Designing a nanobody against a Cytophagia nucleotidyltransferase domain

The target is a nucleotidyltransferase domain-containing protein from Cytophagia.

Target sequence: MTDVQAIIELAKDKLVAVYHPLAIYLFGSYAWGEPNKYSDLDFMIIVNDEDELERPESYRGYEALFGLKMATDLLINRKSDFIKRSLHRSTLHYKIYKEGIKLYGDI

Starting nanobody, numbered sequentially along the chain: QVQLQESGGGLVQPGGSLRLSCAASGSVSSIRITGWYRQPPGKQREWVATIFKGGITRYADSVKGRFAISRDNAKNTVYLQMNDLKPEDTAVYYCNAMAPGGTSWGQGTQVTVSS

Modelled complex:
């Protein structure tokens, strides 16, 4: 069995090194639900509006996490877009902002 | 913020039982993940068990079948029931909690298994 908290921390460190982000949130079942052995670790990575991002934005993140003992799902948003969407109660962004686990940084 | 206080450690003979408590205060409704870790003498801290919001549990292989993690929401307390204790279970036991505001750790409670 795997120490999920250690994997979350390791993934966070790797994603910080790749994206130099303003913030990272953990969301989804490990943050607010009932995870099972098939559940992904879900990360929202928030970057500066001015950052140059290669497309698809998540590719370098998945490369950095290669070999991690758990499956991951990565979302990358620019700060202004994340904040704008998070103001609307029906969005995933609202739920991430309110109920996600902030692993790194501030926005 | 979340504050954690461990209790329930002590000296016990091999084959005995102890129940550790991790009492949470502060923003306790925000806690998503609670874990138990231990640090044996002269060794690195190692993972023991985890309970997630919603009640799903996971265990390190070395304790599976002997230890049980549980939560009492009315008391804001997570328990580690330790049965069939062995000398190698001797360690300082720590709890931690992950919440939107970050991770909090308790101060630890000593468990000594010796004849």
């Amino acid at each position: 069995m795997t120490d999920v908290q250690a994997i979350i921390e390791l993934a966070k460190d790797k994603l910080v090194a790749v994206y130099h982000p303003l913030a990272i949130y953990l969301f989804g079942s490990y943050a607010w639900g009932e995870p099972n052995k098939y559940s992904d670790l879900d990360f929202m990575i928030i970057v500066n509006d001015e950052d140059e991002l290669e497309r698809p934005e998540s590719y370098r993140g998945y490369e950095a996490l290669f070999g991690l003992k758990m499956a991951t799902d990565l979302l990358i948003n620019r700060k202004s877009d994340f904040i704008k969407r998070s103001l609307h109660r029906s969005t995933l962004h609202y739920k991430i902002y309110k109920e996600g686990i902030k692993l790194y940084g501030d926005i | 913020q979340v504050q954690l206080q461990e209790s329930g450690g002590g000296l016990v003979q091999p084959g005995g039982s102890l129940r550790l408590s991790c009492a949470a205060s502060g923003s306790v409704s925000s806690i998503r993940i609670t874990g138990w870790y231990r640090q044996p003498p002269g060794k690195q801290r190692e993972w023991v068990a985890t309970i997630f919001k919603g009640g799903i549990t996971r265990y390190a292989d070395s304790v599976k079948g002997r230890f049980a993690i549980s939560r009492d929401n009315a008391k804001n307390t997570v328990y580690l029931q330790m049965n069939d204790l062995k000398p190698e279970d001797t360690a300082v036991y720590y709890c931690n909690a992950m919440a939107p505001g970050g991770t909090s750790w308790g101060q630890g409670t000593q468990v000594t298994v010796s004849s």

Every structure and outcome here comes from computational prediction, and none has been measured in an experiment.

The first design changes the nanobody's arginine 32 to glycine in CDR1 and phenylalanine 52 to glutamate in CDR2, and is predicted to destabilize the complex. Arg32 originally hydrogen bonds to the backbone of the target's Ala31 and Glu99, while Phe52 rests against its Val4, Tyr30 and Pro35. The variant has no reliable pose. A charge probably suits that hydrophobic patch poorly, though either substitution could be responsible. The starting nanobody remains the baseline.

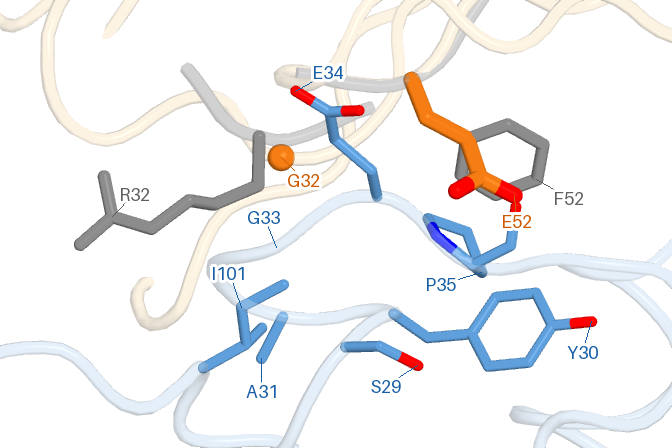
Arginine 32 to glycine and phenylalanine 52 to glutamate, laid onto the earlier pose, with old side chains gray, new ones orange and target residues, including Tyr30, Ala31 and Pro35, blue. In every panel, a dashed line is a polar contact in that particular model; some don't hold up in repeat predictions, and the text doesn't count them.

Changing isoleucine 33 to leucine and glycine 35 to lysine, both in CDR1, is expected to reduce affinity. Ile33 lies against the target's Gln5, which Gly35 only grazes. No dependable pose emerges for this design, but a long, charged lysine may not fit where there was no side chain.

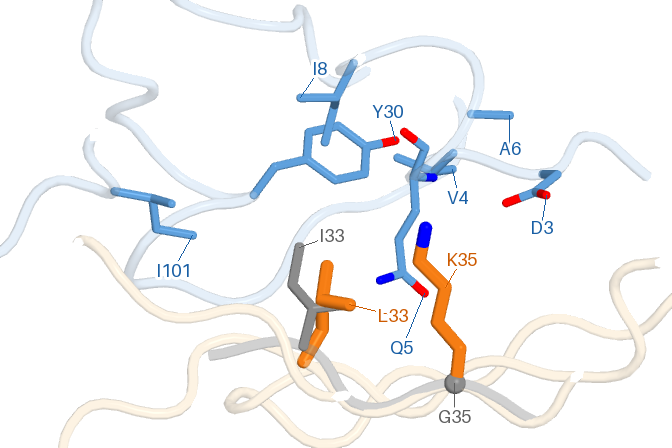
Isoleucine 33 to leucine and glycine 35 to lysine, laid onto the earlier pose near target Gln5 and Ile8.

Proline 100 to threonine, in CDR3, is predicted to stabilize the complex greatly. Thr100 keeps proline's backbone hydrogen bond with the target's Lys102 and adds packing against its Glu99 and Gly100. Elsewhere, the nanobody's Ile33 reaches target Ile101, and its Gly54 forms a backbone hydrogen bond with target Gly33. Removing proline's rigid ring may let the nanobody settle more closely. This design becomes the baseline.

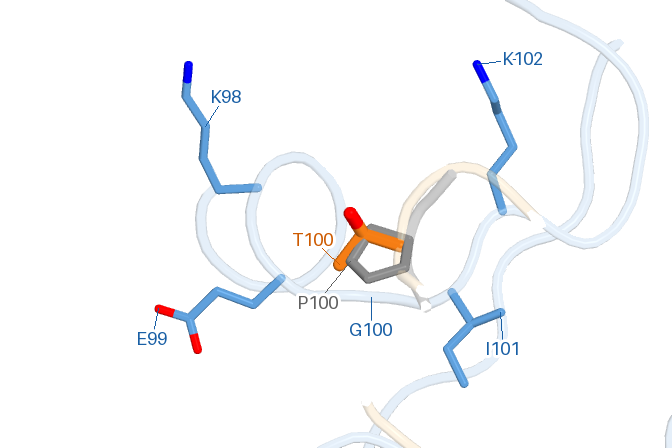
Proline 100 to threonine, beside target Glu99, Gly100 and Lys102.

Next, isoleucine 33 to leucine is paired with threonine 103 to aspartate in CDR3, and affinity is expected to fall sharply. In the baseline, Ile33 touches the target's Gln5 and Ile101, and Thr103 brushes its Glu9. The variant cannot be placed with confidence. Repulsion between aspartate and Glu9 is a plausible cause, since both are negatively charged.

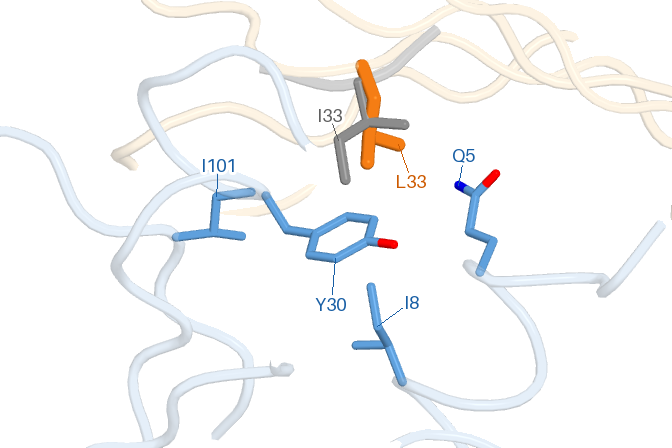
Isoleucine 33 to leucine, with target Gln5, Ile8, Tyr30 and Ile101.

Arginine 32 to tryptophan with glycine 54 to arginine is predicted to destabilize the complex severely. Arg32 lies across the target's Ala31, Glu99 and Ile101, and Gly54 brings the CDR2 backbone up to target Gly33. Bulky replacements could obstruct this close approach, although there is no trustworthy pose to confirm it.

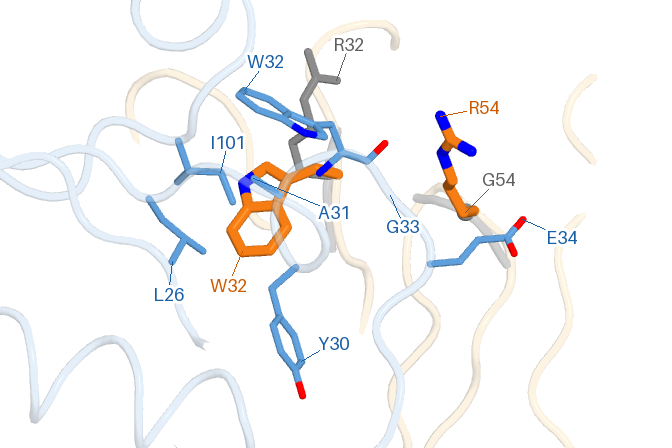
Arginine 32 to tryptophan and glycine 54 to arginine, laid onto the earlier pose near target Ala31, Gly33 and Ile101.

Reduced affinity is expected when arginine 58 to lysine, in CDR2, accompanies threonine 100 to lysine. Arg58 leans on the target's Met1, whereas Lys58 finds no lasting partner. Lys100 keeps the bond to target Lys102 and adds one to the backbone of Lys98, but stops packing against Gly100. The nanobody's Arg32 gains a salt bridge with target Glu99, while its Tyr37, Gly54 and Asp61 lose contacts. The new polar interactions apparently do not repay those losses.

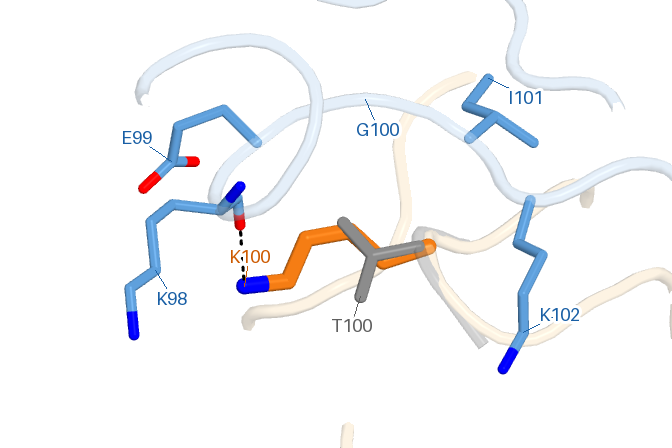
Threonine 100 to lysine, beside target Lys98, Glu99 and Lys102.

On its own, isoleucine 56 to phenylalanine in CDR2 is predicted to destabilize the complex. Ile56 touches the target's Glu34 and Pro35, but Phe56 keeps only Pro35, and the bond from nanobody Gly54 to target Gly33 disappears. The larger ring may hold the loop away from the target's backbone.

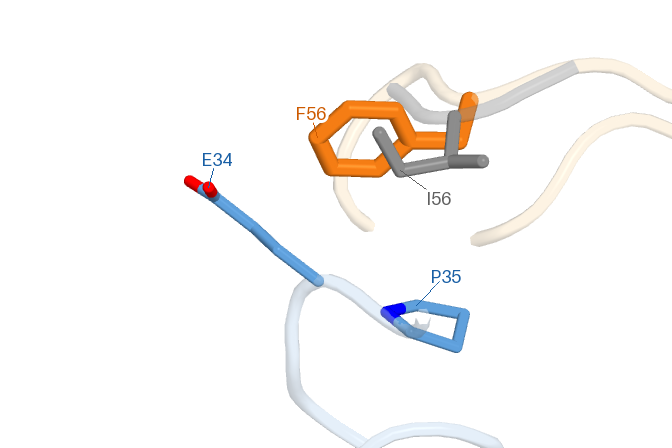
Isoleucine 56 to phenylalanine, with target Glu34 and Pro35.

Isoleucine 33 to leucine, now alone, leaves predicted affinity essentially unchanged. Leu33 gives up packing against the target's Gln5 and only skims Ile101. The nanobody's Phe52, Ile56 and Asp61 also lose contacts, perhaps offset by gains at Arg32, including a salt bridge to target Glu99. This tolerance suggests that Lys35 and Asp103 were the main liabilities in the earlier designs containing Leu33.

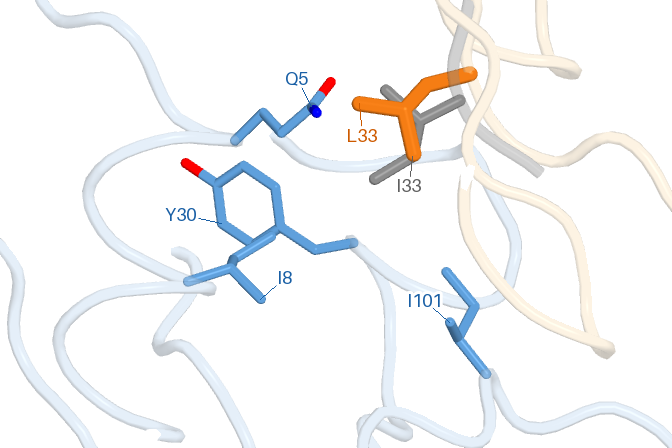
Isoleucine 33 to leucine, near target Gln5 and Ile101.

Threonine 34 to leucine in CDR1, together with arginine 58 to lysine, is expected to reduce affinity markedly. Either residue at 34 makes only glancing contact with the target's Gln5, and position 58 trades target Met1 for Val4. The nanobody's Thr50 gains a hydrogen bond to Gln5, while its Tyr37 loses packing against target Asp3. These modest shifts do not explain so large an effect.

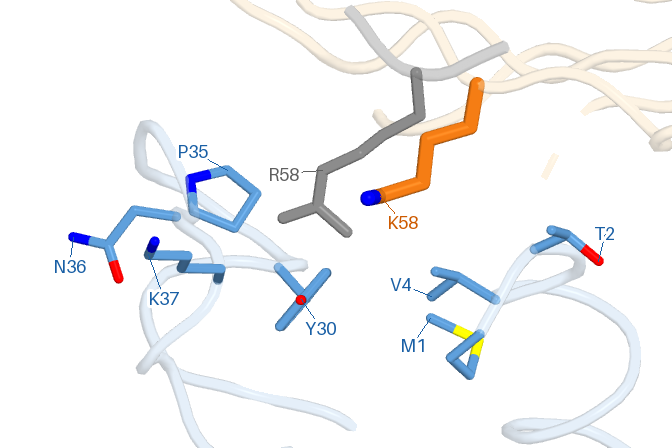
Arginine 58 to lysine, with target Met1, Val4 and Tyr30.

A design combining isoleucine 56 to glycine and arginine 58 to threonine is predicted to destabilize the complex strongly. Gly56 loses the packing against the target's Glu34 and Pro35, and Thr58 scarcely reaches its Met1 and Thr2. Shortening both side chains at once probably leaves this side of CDR2 with too little support.

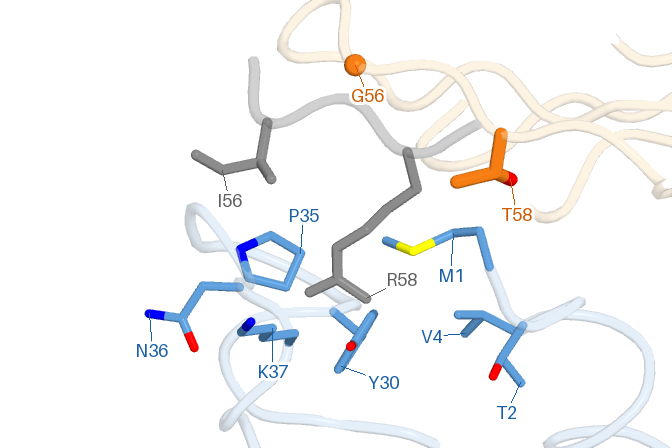
Arginine 58 to threonine and isoleucine 56 to glycine, near target Met1, Thr2 and Pro35.

With arginine 58 to glutamine and, in CDR3, asparagine 96 to tyrosine, expected affinity drops steeply. Gln58 lets go of the target's Met1 and only brushes Thr2 and Val4. Tyr96 presses against target Gln5 without the hydrogen bond that asparagine made, and the nanobody's Ile33 loses its own contact with Gln5. A small polar partner may suit that glutamine better than a large ring, though the two substitutions are not separated here.

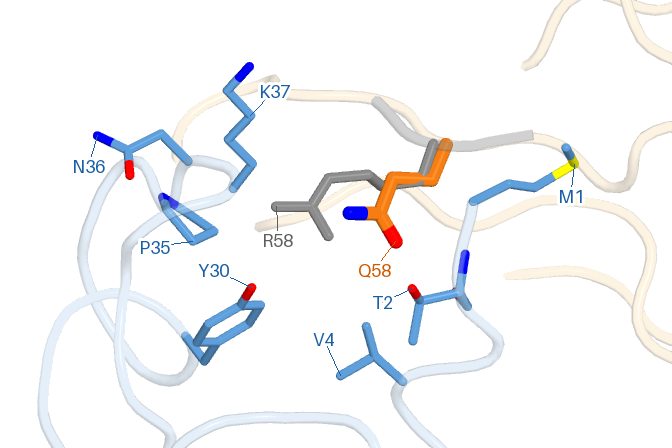
Arginine 58 to glutamine, with target Met1, Thr2 and Val4.

Arginine 32 to asparagine plus phenylalanine 52 to isoleucine is predicted to destabilize the complex substantially. Asn32 contacts the target's Ala31 and Ile101 but misses Glu99, while Ile52 retains target Tyr30 and Pro35 but misses Val4. The nanobody's Ile33, Gly54 and Ile56 lose contacts too. Isoleucine is hydrophobic, but may lack the breadth to cover the patch as a phenyl ring does.

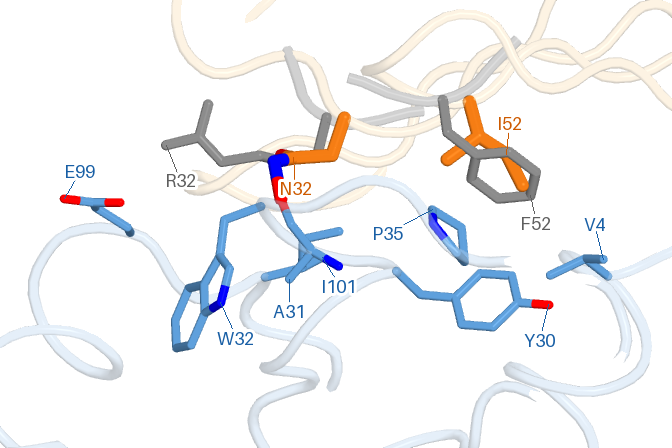
Arginine 32 to asparagine and phenylalanine 52 to isoleucine, near target Val4, Tyr30, Ala31 and Pro35.

The next design takes glycine 35 to tyrosine and, in CDR2, lysine 53 to glycine, and is expected to reduce affinity greatly. Both original residues touch the target lightly, Gly35 at Gln5 and Lys53 along Ala31 to Gly33. The variant's placement is uncertain, but crowding near Gln5 is one possibility: a light contact does not mean there is room to spare.

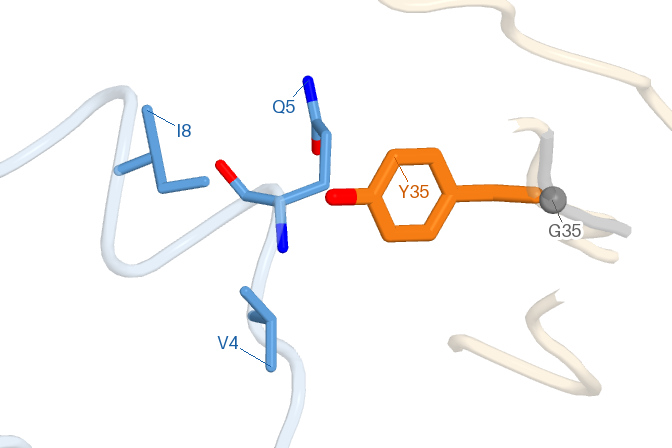
Glycine 35 to tyrosine, with target Val4, Gln5 and Ile8.

Strong destabilization is predicted for phenylalanine 52 to methionine with threonine 100 to glutamine. Like isoleucine, Met52 misses the target's Val4. Gln100 hydrogen bonds to the backbone of target Lys98 and keeps the Lys102 bond, but gives up packing against Glu99 and Gly100. The nanobody contacts at Ile33 and Gly54 that arrived with Thr100 also vanish. Again, extra hydrogen bonding seems a poor exchange for a close fit.

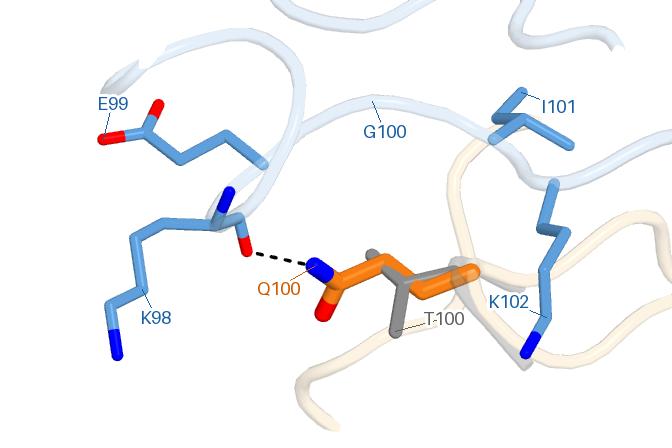
Threonine 100 to glutamine, beside target Lys98, Glu99 and Lys102.

Arginine 32 to glycine with threonine 100 to valine is predicted to leave stability about the same, so the baseline stands. Gly32 loses arginine's hydrogen bond and only grazes the target's Tyr30, Ala31 and Ile101. Val100, similar in shape to threonine, holds on to target Glu99 and Lys102, and the nanobody's Met98 gains contact with target Glu9. For all its contacts, Arg32 appears dispensable.

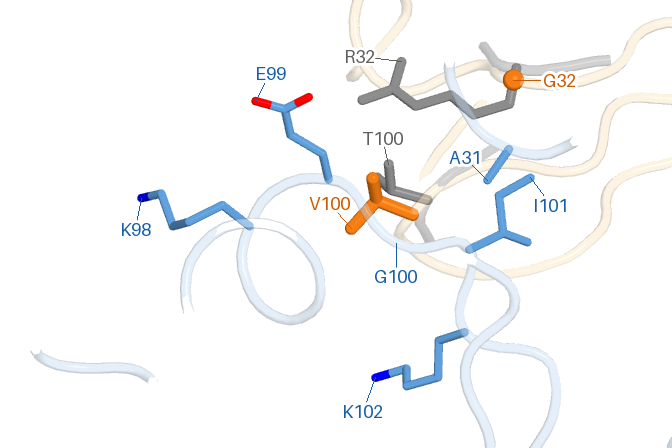
Threonine 100 to valine and arginine 32 to glycine, near target Ala31, Glu99 and Lys102.

Pairing arginine 32 to glycine with threonine 57 to isoleucine, in CDR2, is expected to enhance affinity. Gly32 again touches the target only lightly, and position 57 has no consistent contact before or after. The nanobody's Thr50 gains a hydrogen bond to target Gln5 and its Met98 reaches Glu9, while its Asp61 loses a bond to target Met1. The nanobody may sit a little differently, but neither substitution can be credited alone. Both enter the baseline, joining Thr100.

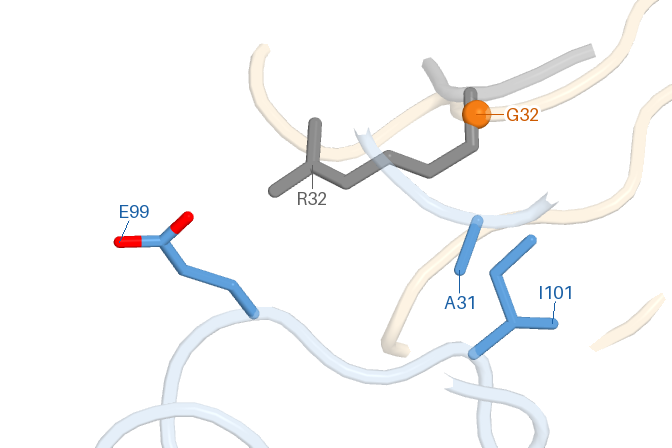
Arginine 32 to glycine, with target Ala31, Glu99 and Ile101.

Isoleucine 56 to glycine with alanine 99 to serine, in CDR3, is predicted to stabilize the complex. Gly56 retains only a faint touch on the target's Glu34, and nanobody Thr50 loses its bond to Gln5. However, where Ala99 merely brushed target Ile101 and Lys102, Ser99 forms a backbone hydrogen bond with Lys102. Better backbone pairing may outweigh the lost packing, and Arg58 is still present, unlike in the earlier Gly56 design. Both substitutions are carried forward.

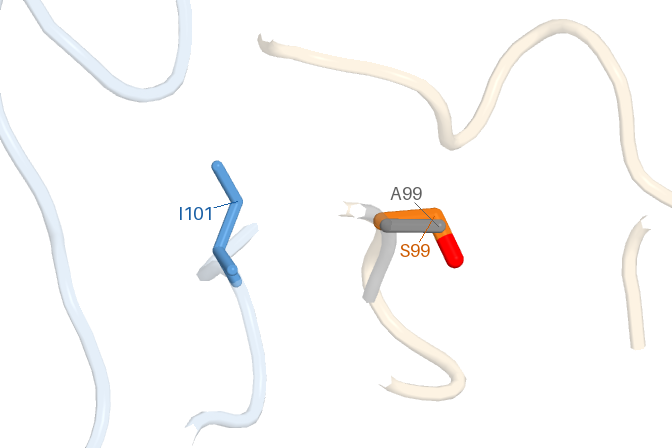
Alanine 99 to serine, beside target Ile101.

Glycine 35 to serine with lysine 53 to isoleucine is expected to reduce affinity sharply. Ser35 still hardly touches the target's Gln5, while Ile53 turns a light contact into packing against target Ala31 and Ile101. The nanobody's Asn96 gains packing against Gln5, but its Ile33 loses that contact, and its Met98 loses target Glu9 and Ile101. The added contacts may come at the expense of more valuable ones.

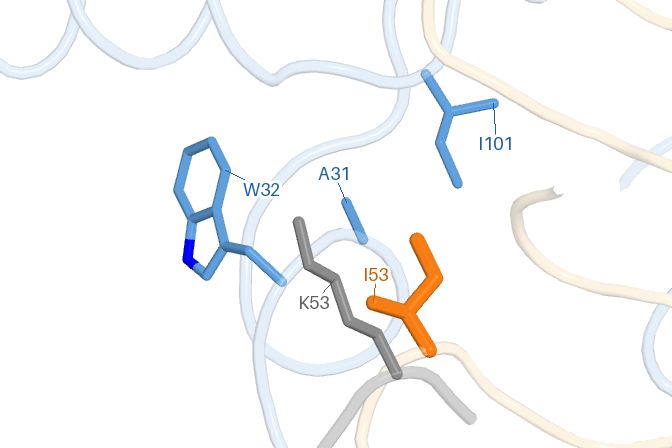
Lysine 53 to isoleucine, with target Ala31, Trp32 and Ile101.

The best design overall carries arginine 32 to glycine, isoleucine 56 to glycine, threonine 57 to isoleucine, alanine 99 to serine and proline 100 to threonine. Its interface is modelled with confidence, and its affinity is expected to be greatly enhanced over the start.

Final nanobody: QVQLQESGGGLVQPGGSLRLSCAASGSVSSIGITGWYRQPPGKQREWVATIFKGGGIRYADSVKGRFAISRDNAKNTVYLQMNDLKPEDTAVYYCNAMSTGGTSWGQGTQVTVSS

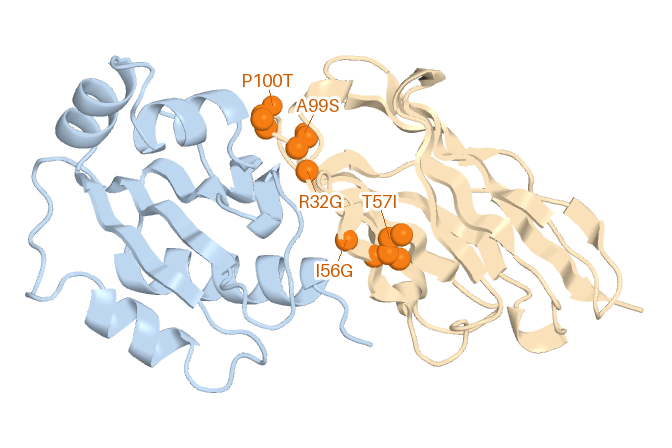
The whole final complex, with the target pale blue, the nanobody pale orange and side chains that differ from the start as orange spheres.

The predictions favor a binder that covers the target's N-terminal end with aromatic, hydrophobic and well-placed polar side chains. In the nanobody's framework, Trp47 covers target Met1 to Asp3, and Tyr37 hydrogen bonds to target Asp3 and Gln5. Asn96 supplies a small polar partner for Gln5, Ile33 spans target Gln5 and Ile101, and Met98 touches both of those along with Ile8 and Glu9. Trp47, Tyr37 and Met98 are never varied, so their value is inferred from contacts alone. In CDR2, the predictions favor the ring of Phe52 against target Val4, Tyr30 and Pro35.

They also favor close backbone pairing, with the nanobody's Gly54 meeting target Gly33 and its Ser99 meeting target Lys102. The clearest single gain is a compact, branched threonine in place of proline at nanobody position 100, beside target Glu99. Nanobody positions 32 and 56 can do without side chains in suitable combinations, and position 33 tolerates leucine.

The predictions disfavor phenylalanine at nanobody position 56. With less certainty, because the substitutions come in pairs, they also argue against adding a side chain at Gly35, replacing Phe52 or Arg58, placing an acid at 103, or putting long or bulky residues at 54, 96 and 100.